Designing a minibinder against an RCK C-terminal domain

An asparagine, whose amide can both give and accept hydrogen bonds, lies near leucine and proline side chains on our target, the RCK C-terminal domain of the putative transport protein CGSHiEE_03135 from Haemophilus influenzae. Every structure and binding verdict here comes from computation, not experiment.

Target sequence: RFNAESSQDKESLHNISLKVTNQNLDGLTLIQIPGFSDEEVVCSRLKRDDMEIVPKASTEIRTNDILQLVGDDNSLAKMRLIIGY

Starting binder, a helical protein of 94 residues: SFEEQVIIVKATFQILRVKLKAKGGEGEEYAKQLKEIEKAVVNSLDNYDKLKKEVKIATDKLNEIKAKMPDLEMTINDFKKQLQMLLVKFKESQ

Predicted starting complex, target first:
Amino acid sequence: RFNAESSQDKESLHNISLKVTNQNLDGLTLIQIPGFSDEEVVCSRLKRDDMEIVPKASTEIRTNDILQLVGDDNSLAKMRLIIGY
Amino acid sequence: SFEEQVIIVKATFQILRVKLKAKGGEGEEYAKQLKEIEKAVVNSLDNYDKLKKEVKIATDKLNEIKAKMPDLEMTINDFKKQLQMLLVKFKESQ
């Protein structure tokens, strides 16, 4: 129902979970991941070793982390290439 | 795909620059050099893609020209037939 008042250019936001399989990302903070500095996506949750961590820009990423990302389809497709690669 | 590979290449260079800057010292100088190398690589990839598109356009134009040659041959043959008919009519009018 909320979509009825949207303009033709309203962004369709989706929610996906990606496992960090790109080892090059290990040790970077969330804001350092390509795409986050452009505010193309938002990380709403981070799961590490079955524990949830409240993510913030300075949160360090580890291999095998599961990131819940919110963004449009195009941005999330790019994040899948970089993160779950 | 080509676009996906460009995205991965740019992301890999960006990640490497971040890690090099975090080391400090000579790492920051290497990160600066990697930025220049990334620009050169991305520019070369972009130029390669543009050239591929130009090659396809040129190939399509070549094929279009090849297809037109038979059409012109048919047109010439039609004119030859018309000339022959006119020559016969001219002889009959004498």

Each round changes binder residues in the best design so far. At first that is the starting design, which has no reliably modelled position on the target and so no contacts to describe.

1. Is binding gained or reduced by changing isoleucine 8 to glutamate and glutamine 14 to lysine in helix 1, with valine 88 to glutamate in helix 4? Prediction: reduced. All three changes add charged groups, but the variant cannot be placed with confidence either, so the cause is unclear.

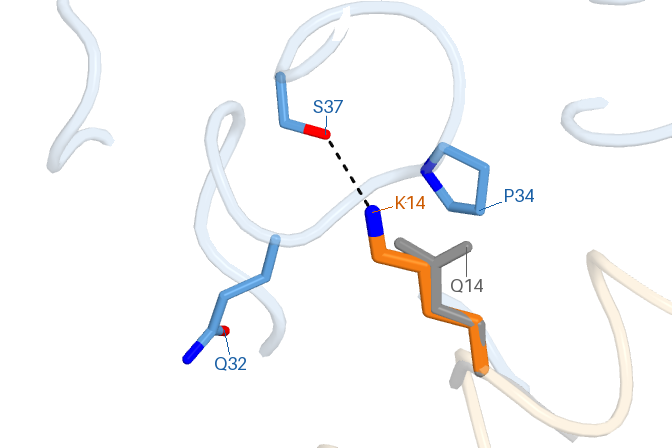
Glutamine 14 to lysine near target Gln32, Pro34 and Ser37, with the old side chain gray, the new one orange and target residues blue. In every panel, a dashed line is a polar contact in that particular model; only those that persist from model to model count as bonds in the text.

2. Which way does affinity move with isoleucine 7 to tyrosine, isoleucine 8 to glutamate and valine 18 to serine, all in helix 1? Prediction: downward. Making this helix more polar may remove useful hydrophobic surface, though no dependable contacts confirm it.

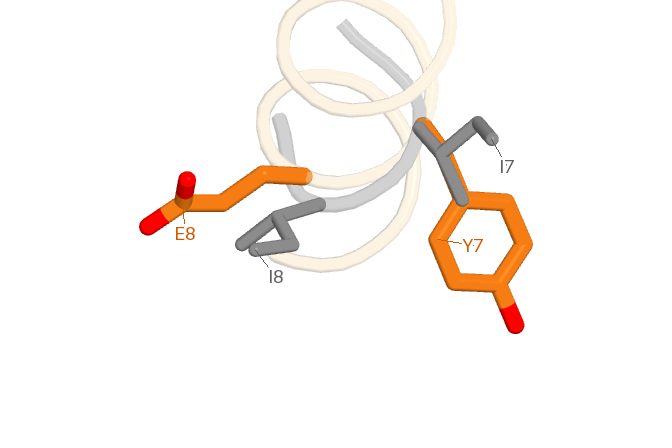
Isoleucine 7 to tyrosine and isoleucine 8 to glutamate, with the old binder overlaid on the new pose and no target residue near enough to draw.

3. Where does a helix 1 variant with isoleucine 8 to histidine, valine 18 to methionine and lysine 19 to tyrosine stand against the best design so far? Prediction: behind it. Its placement remains uncertain, so contacts offer no explanation.

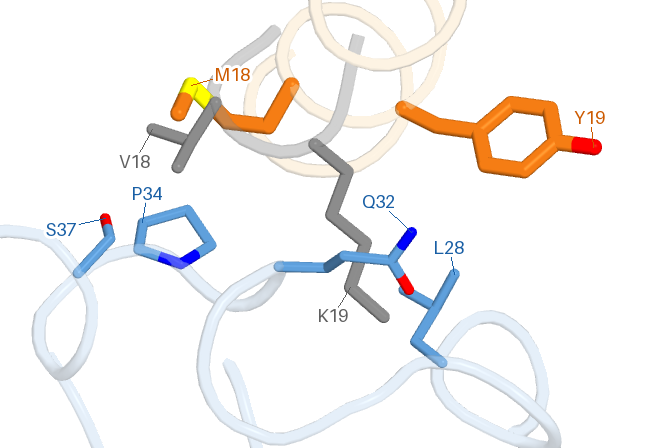
Lysine 19 to tyrosine and valine 18 to methionine near target Leu28, Gln32, Pro34 and Ser37, with the old binder overlaid.

4. Stronger binder, weaker binder or no change: how would you sort phenylalanine 79 to leucine, glutamine 84 to lysine and phenylalanine 90 to leucine, made together in helix 4? Prediction: no appreciable change. No clear binding arrangement emerges, and the changes are not kept.

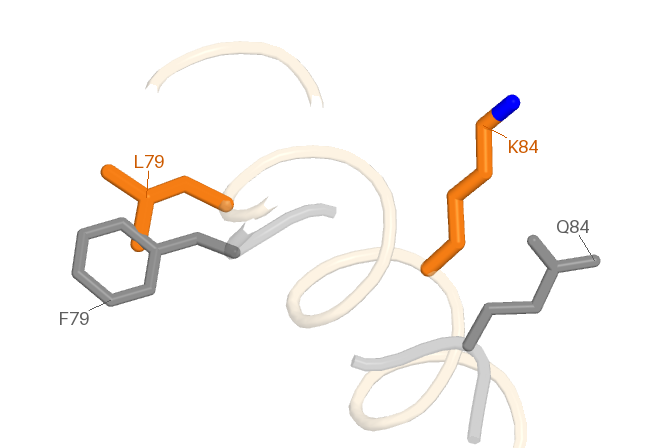
Phenylalanine 79 to leucine and glutamine 84 to lysine, with the old binder overlaid and no target residue in drawing range.

5. Does it help or hurt to change isoleucine 7 to lysine in helix 1, asparagine 47 to aspartate in a loop and phenylalanine 79 to leucine in helix 4? Prediction: it hurts. A charge may suit position 7 poorly, but without a trustworthy model of the complex that is a guess.

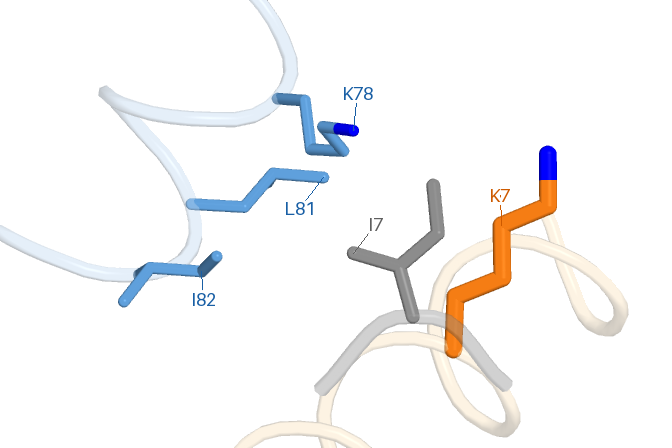
Isoleucine 7 to lysine near target Lys78, Leu81 and Ile82.

6. Is binding gained or reduced when isoleucine 8 to glutamate comes with glutamine 33 to leucine and alanine 40 to isoleucine in helix 2? Prediction: reduced, so the starting design stays. The placement is still unresolved. Every variant replacing binder Ile8 has fallen behind, which hints that it matters, although it is never changed alone.

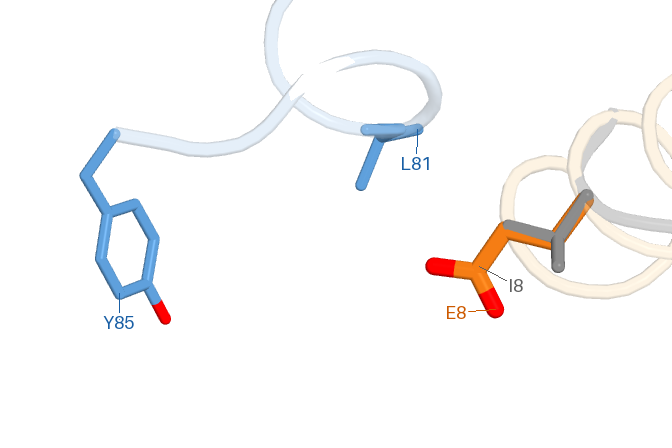
Isoleucine 8 to glutamate near target Leu81 and Tyr85.

7. Which way does affinity move with methionine 74 to phenylalanine and lysine 91 to leucine, both in helix 4? Prediction: sharply upward, and both changes carry forward. The binder now has a well-defined position, with its Phe74 against target Gln23 and Asn24, while its Leu91 makes no lasting contact with the target. A rigid, flat ring may rest against those amide-bearing residues better than flexible methionine does. Leucine could also stabilize the binder's fold, so neither change can claim sole credit.

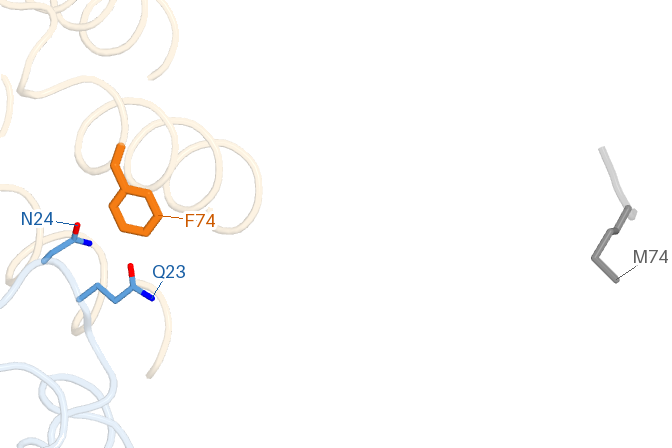
Methionine 74 to phenylalanine beside target Gln23 and Asn24, with the old binder overlaid.

8. Binder Ala11, in helix 1, rests against target Pro34 and Ile82, while binder Thr75, in helix 4, touches and hydrogen-bonds to target Asn24. Where does alanine 11 to tyrosine with threonine 75 to alanine stand against the best design so far? Prediction: far behind. The tyrosine keeps both neighbors and reaches target Lys78, but the new alanine loses the hydrogen bond and only grazes target Asn24. Binder Ile8 gains target Leu81, yet binder Ile7 leaves target Ile82, and binder Ile15 and Val18 leave target Leu28. The bulky ring probably shifts helix 1 while the missing hydroxyl loosens helix 4.

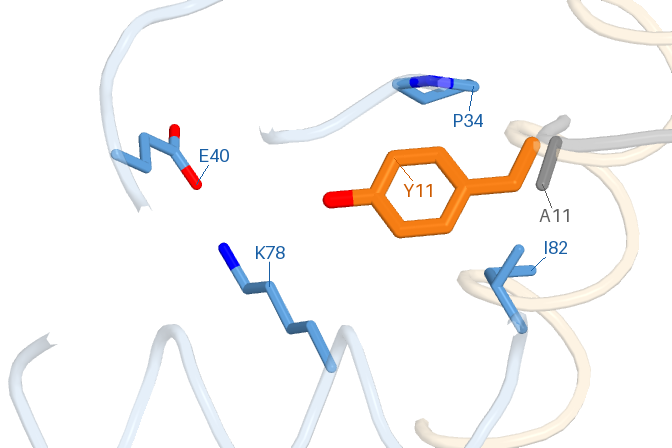
Alanine 11 to tyrosine among target Pro34, Glu40, Lys78 and Ile82.

9. Binder Ile15, a turn along from Ala11, nestles among target Asn24, Leu25, Leu28 and Pro34. Does isoleucine 15 to tyrosine, with alanine 11 to methionine and threonine 75 to glutamate, help or hurt? Prediction: it hurts badly. The binder loses its defined position. All three side chains grow, plausibly overcrowding a closely fitted surface.

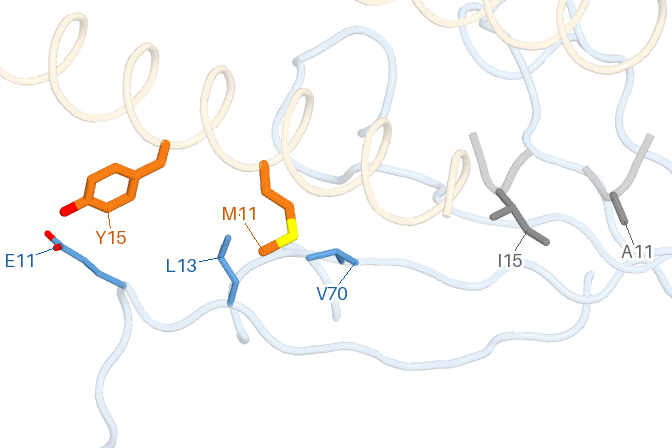
Isoleucine 15 to tyrosine and alanine 11 to methionine near target Glu11, Leu13 and Val70, with the old binder overlaid.

10. In helix 1, binder Val18 touches target Leu28 and Gln32, while binder Val6 and Thr12 have no steady partner on the target. Is binding gained or reduced with valine 6 to alanine, threonine 12 to leucine and valine 18 to threonine? Prediction: gained, and all three carry forward. Binder Leu12 now reaches target Asn24, and binder Thr18 retains only target Gln32. Binder Ala6 stays out of contact, and binder Ile7 loses target Lys78. Threonine may suit its polar neighbor, and alanine and leucine generally favor helices more than the residues they replace, but these effects are not separated.

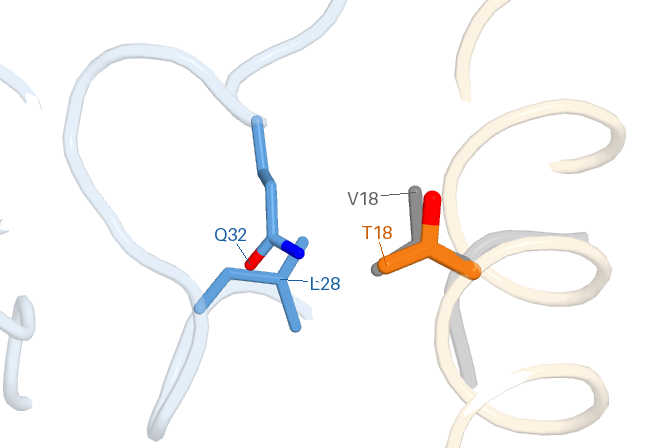
Valine 18 to threonine beside target Leu28 and Gln32.

11. In helix 4, binder Asp78 hydrogen-bonds to target Asn24 and Tyr85, and binder Phe74 lies against target Gln23 and Asn24. Binder Glu64, in helix 3, is outside the interface. Would you sort glutamate 64 to valine, phenylalanine 74 to tyrosine and aspartate 78 to serine as stronger, weaker or unchanged? Prediction: a much weaker binder. It can no longer be placed reliably. Serine is probably too short to replace aspartate's hydrogen bonds, and tyrosine's extra hydroxyl may also fit poorly.

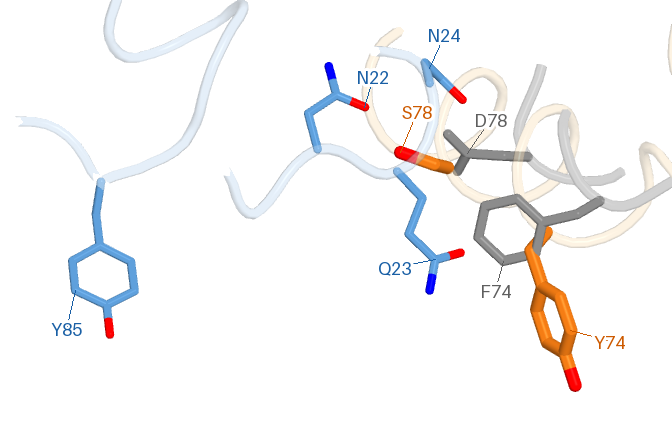
Aspartate 78 to serine and phenylalanine 74 to tyrosine near target Asn22, Gln23, Asn24 and Tyr85.

12. Binder Gln14 touches target Pro34, and binder Lys19 lies along target Leu28 while hydrogen-bonding to the backbone of target Asn24. Which way does affinity move with glutamine 14 to asparagine, lysine 19 to leucine and, beside target Gln23 and Asn24, phenylalanine 74 to serine? Prediction: steeply downward. The complex becomes ill-defined. Leucine's side chain cannot hydrogen-bond and serine offers little packing surface, so both contacting helices likely suffer.

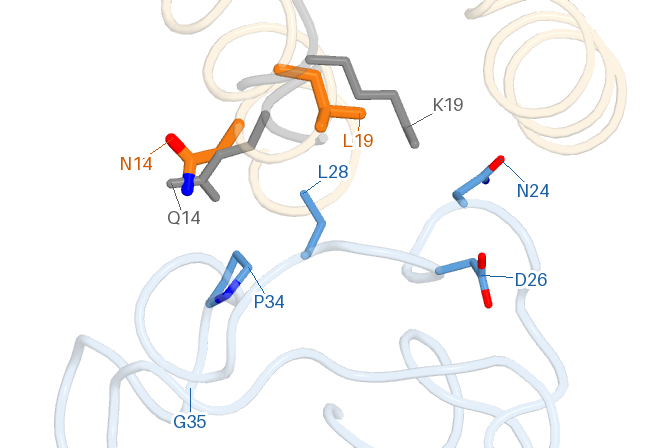
Lysine 19 to leucine and glutamine 14 to asparagine near target Asn24, Asp26, Leu28, Pro34 and Gly35.

13. Binder Ile8 leans on target Tyr85, and binder Ala11 and Lys19 hold the contacts described above. Where does a variant with isoleucine 8 to glycine, alanine 11 to isoleucine and lysine 19 to tyrosine stand? Prediction: far behind the best design so far. No convincing placement survives. Glycine removes a packing side chain and tends to weaken helices, isoleucine may crowd position 11, and tyrosine may miss lysine's backbone bond.

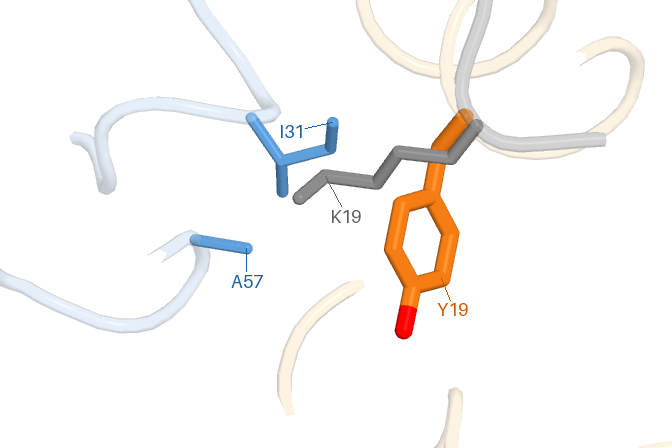
Lysine 19 to tyrosine near target Ile31 and Ala57, with the old binder overlaid.

14. Binder Lys52 and Glu54 in helix 3, and Glu73 in helix 4, make no consistent contact with the target. Would you sort lysine 52 to glutamate, glutamate 54 to tyrosine and glutamate 73 to alanine as stronger, weaker or unchanged? Prediction: a slightly stronger binder, and all three are kept. The new residues also stay off the interface, so contacts do not explain the small gain.

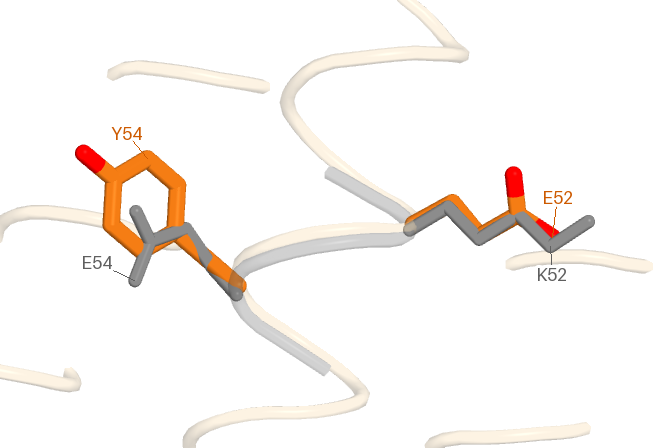
Lysine 52 to glutamate and glutamate 54 to tyrosine, with no target residue close enough to show.

15. Binder Leu12 touches target Asn24, while binder Tyr48, in helix 3, has no regular target contact. Does leucine 12 to threonine with tyrosine 48 to valine help or hurt? Prediction: neither, to any clear degree, and the changes are dropped. Neither new residue holds a target contact. Binder Ile7 trades target Ile82 for Lys78, binder Ile8 trades target Tyr85 for Leu81, and binder Asp78 loses its bond to target Tyr85. The gains may offset the losses, and the leucine's contact appears dispensable.

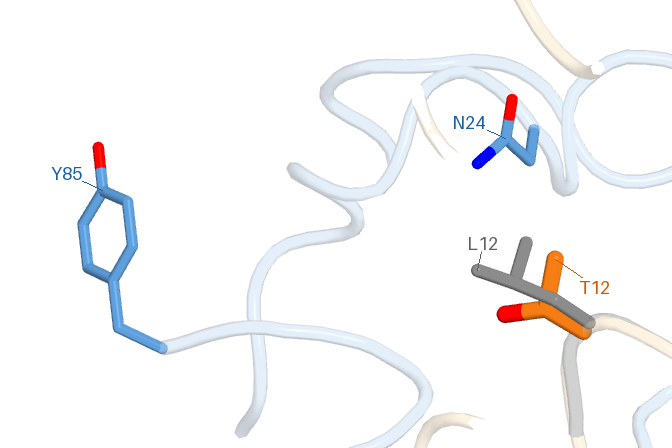
Leucine 12 to threonine near target Asn24 and Tyr85.

The best design overall comes from round 14 and includes the changes from rounds 7 and 10. It has a confidently modelled interface and is predicted to bind far better than the start.

Final sequence: SFEEQAIIVKALFQILRTKLKAKGGEGEEYAKQLKEIEKAVVNSLDNYDKLEKYVKIATDKLNEIKAKMPDLAFTINDFKKQLQMLLVKFLESQ

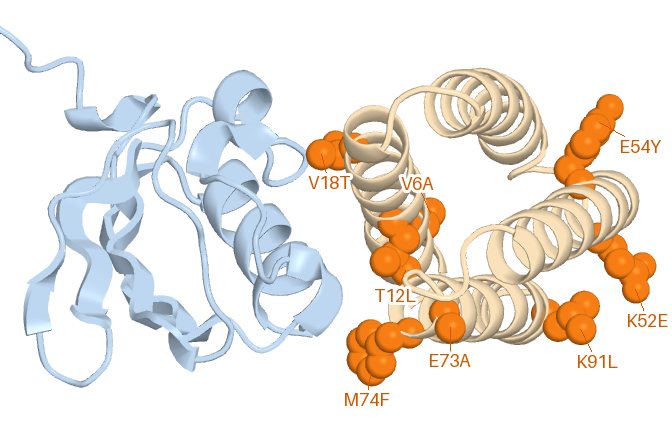
The final complex, with the target pale blue, the binder pale orange and side chains that differ from the start as orange spheres.

What does this target want? The predictions favor a largely hydrophobic face on binder helix 1: Ile7 against target Leu81 and Ile82, Ile8 against target Tyr85, a small Ala11 against target Pro34 and Ile82, and Ile15 among target Asn24, Leu25, Leu28 and Pro34. Around this face, the binder's polar Glu4, Gln14, Thr18 and Gln82 touch target Leu81, Pro34, Gln32 and Tyr85, respectively.

They also favor hydrogen-bond partners for target Asn24, supplied by binder Lys19, Thr75 and Asp78, and a phenylalanine at binder position 74 against target Gln23. Because changes always come in groups, single-position rules remain inferences. Within that limit, the predictions argue against enlarging binder residues 11 and 15, making 7 or 8 polar, replacing Phe74, or giving up the hydrogen bonds to target Asn24.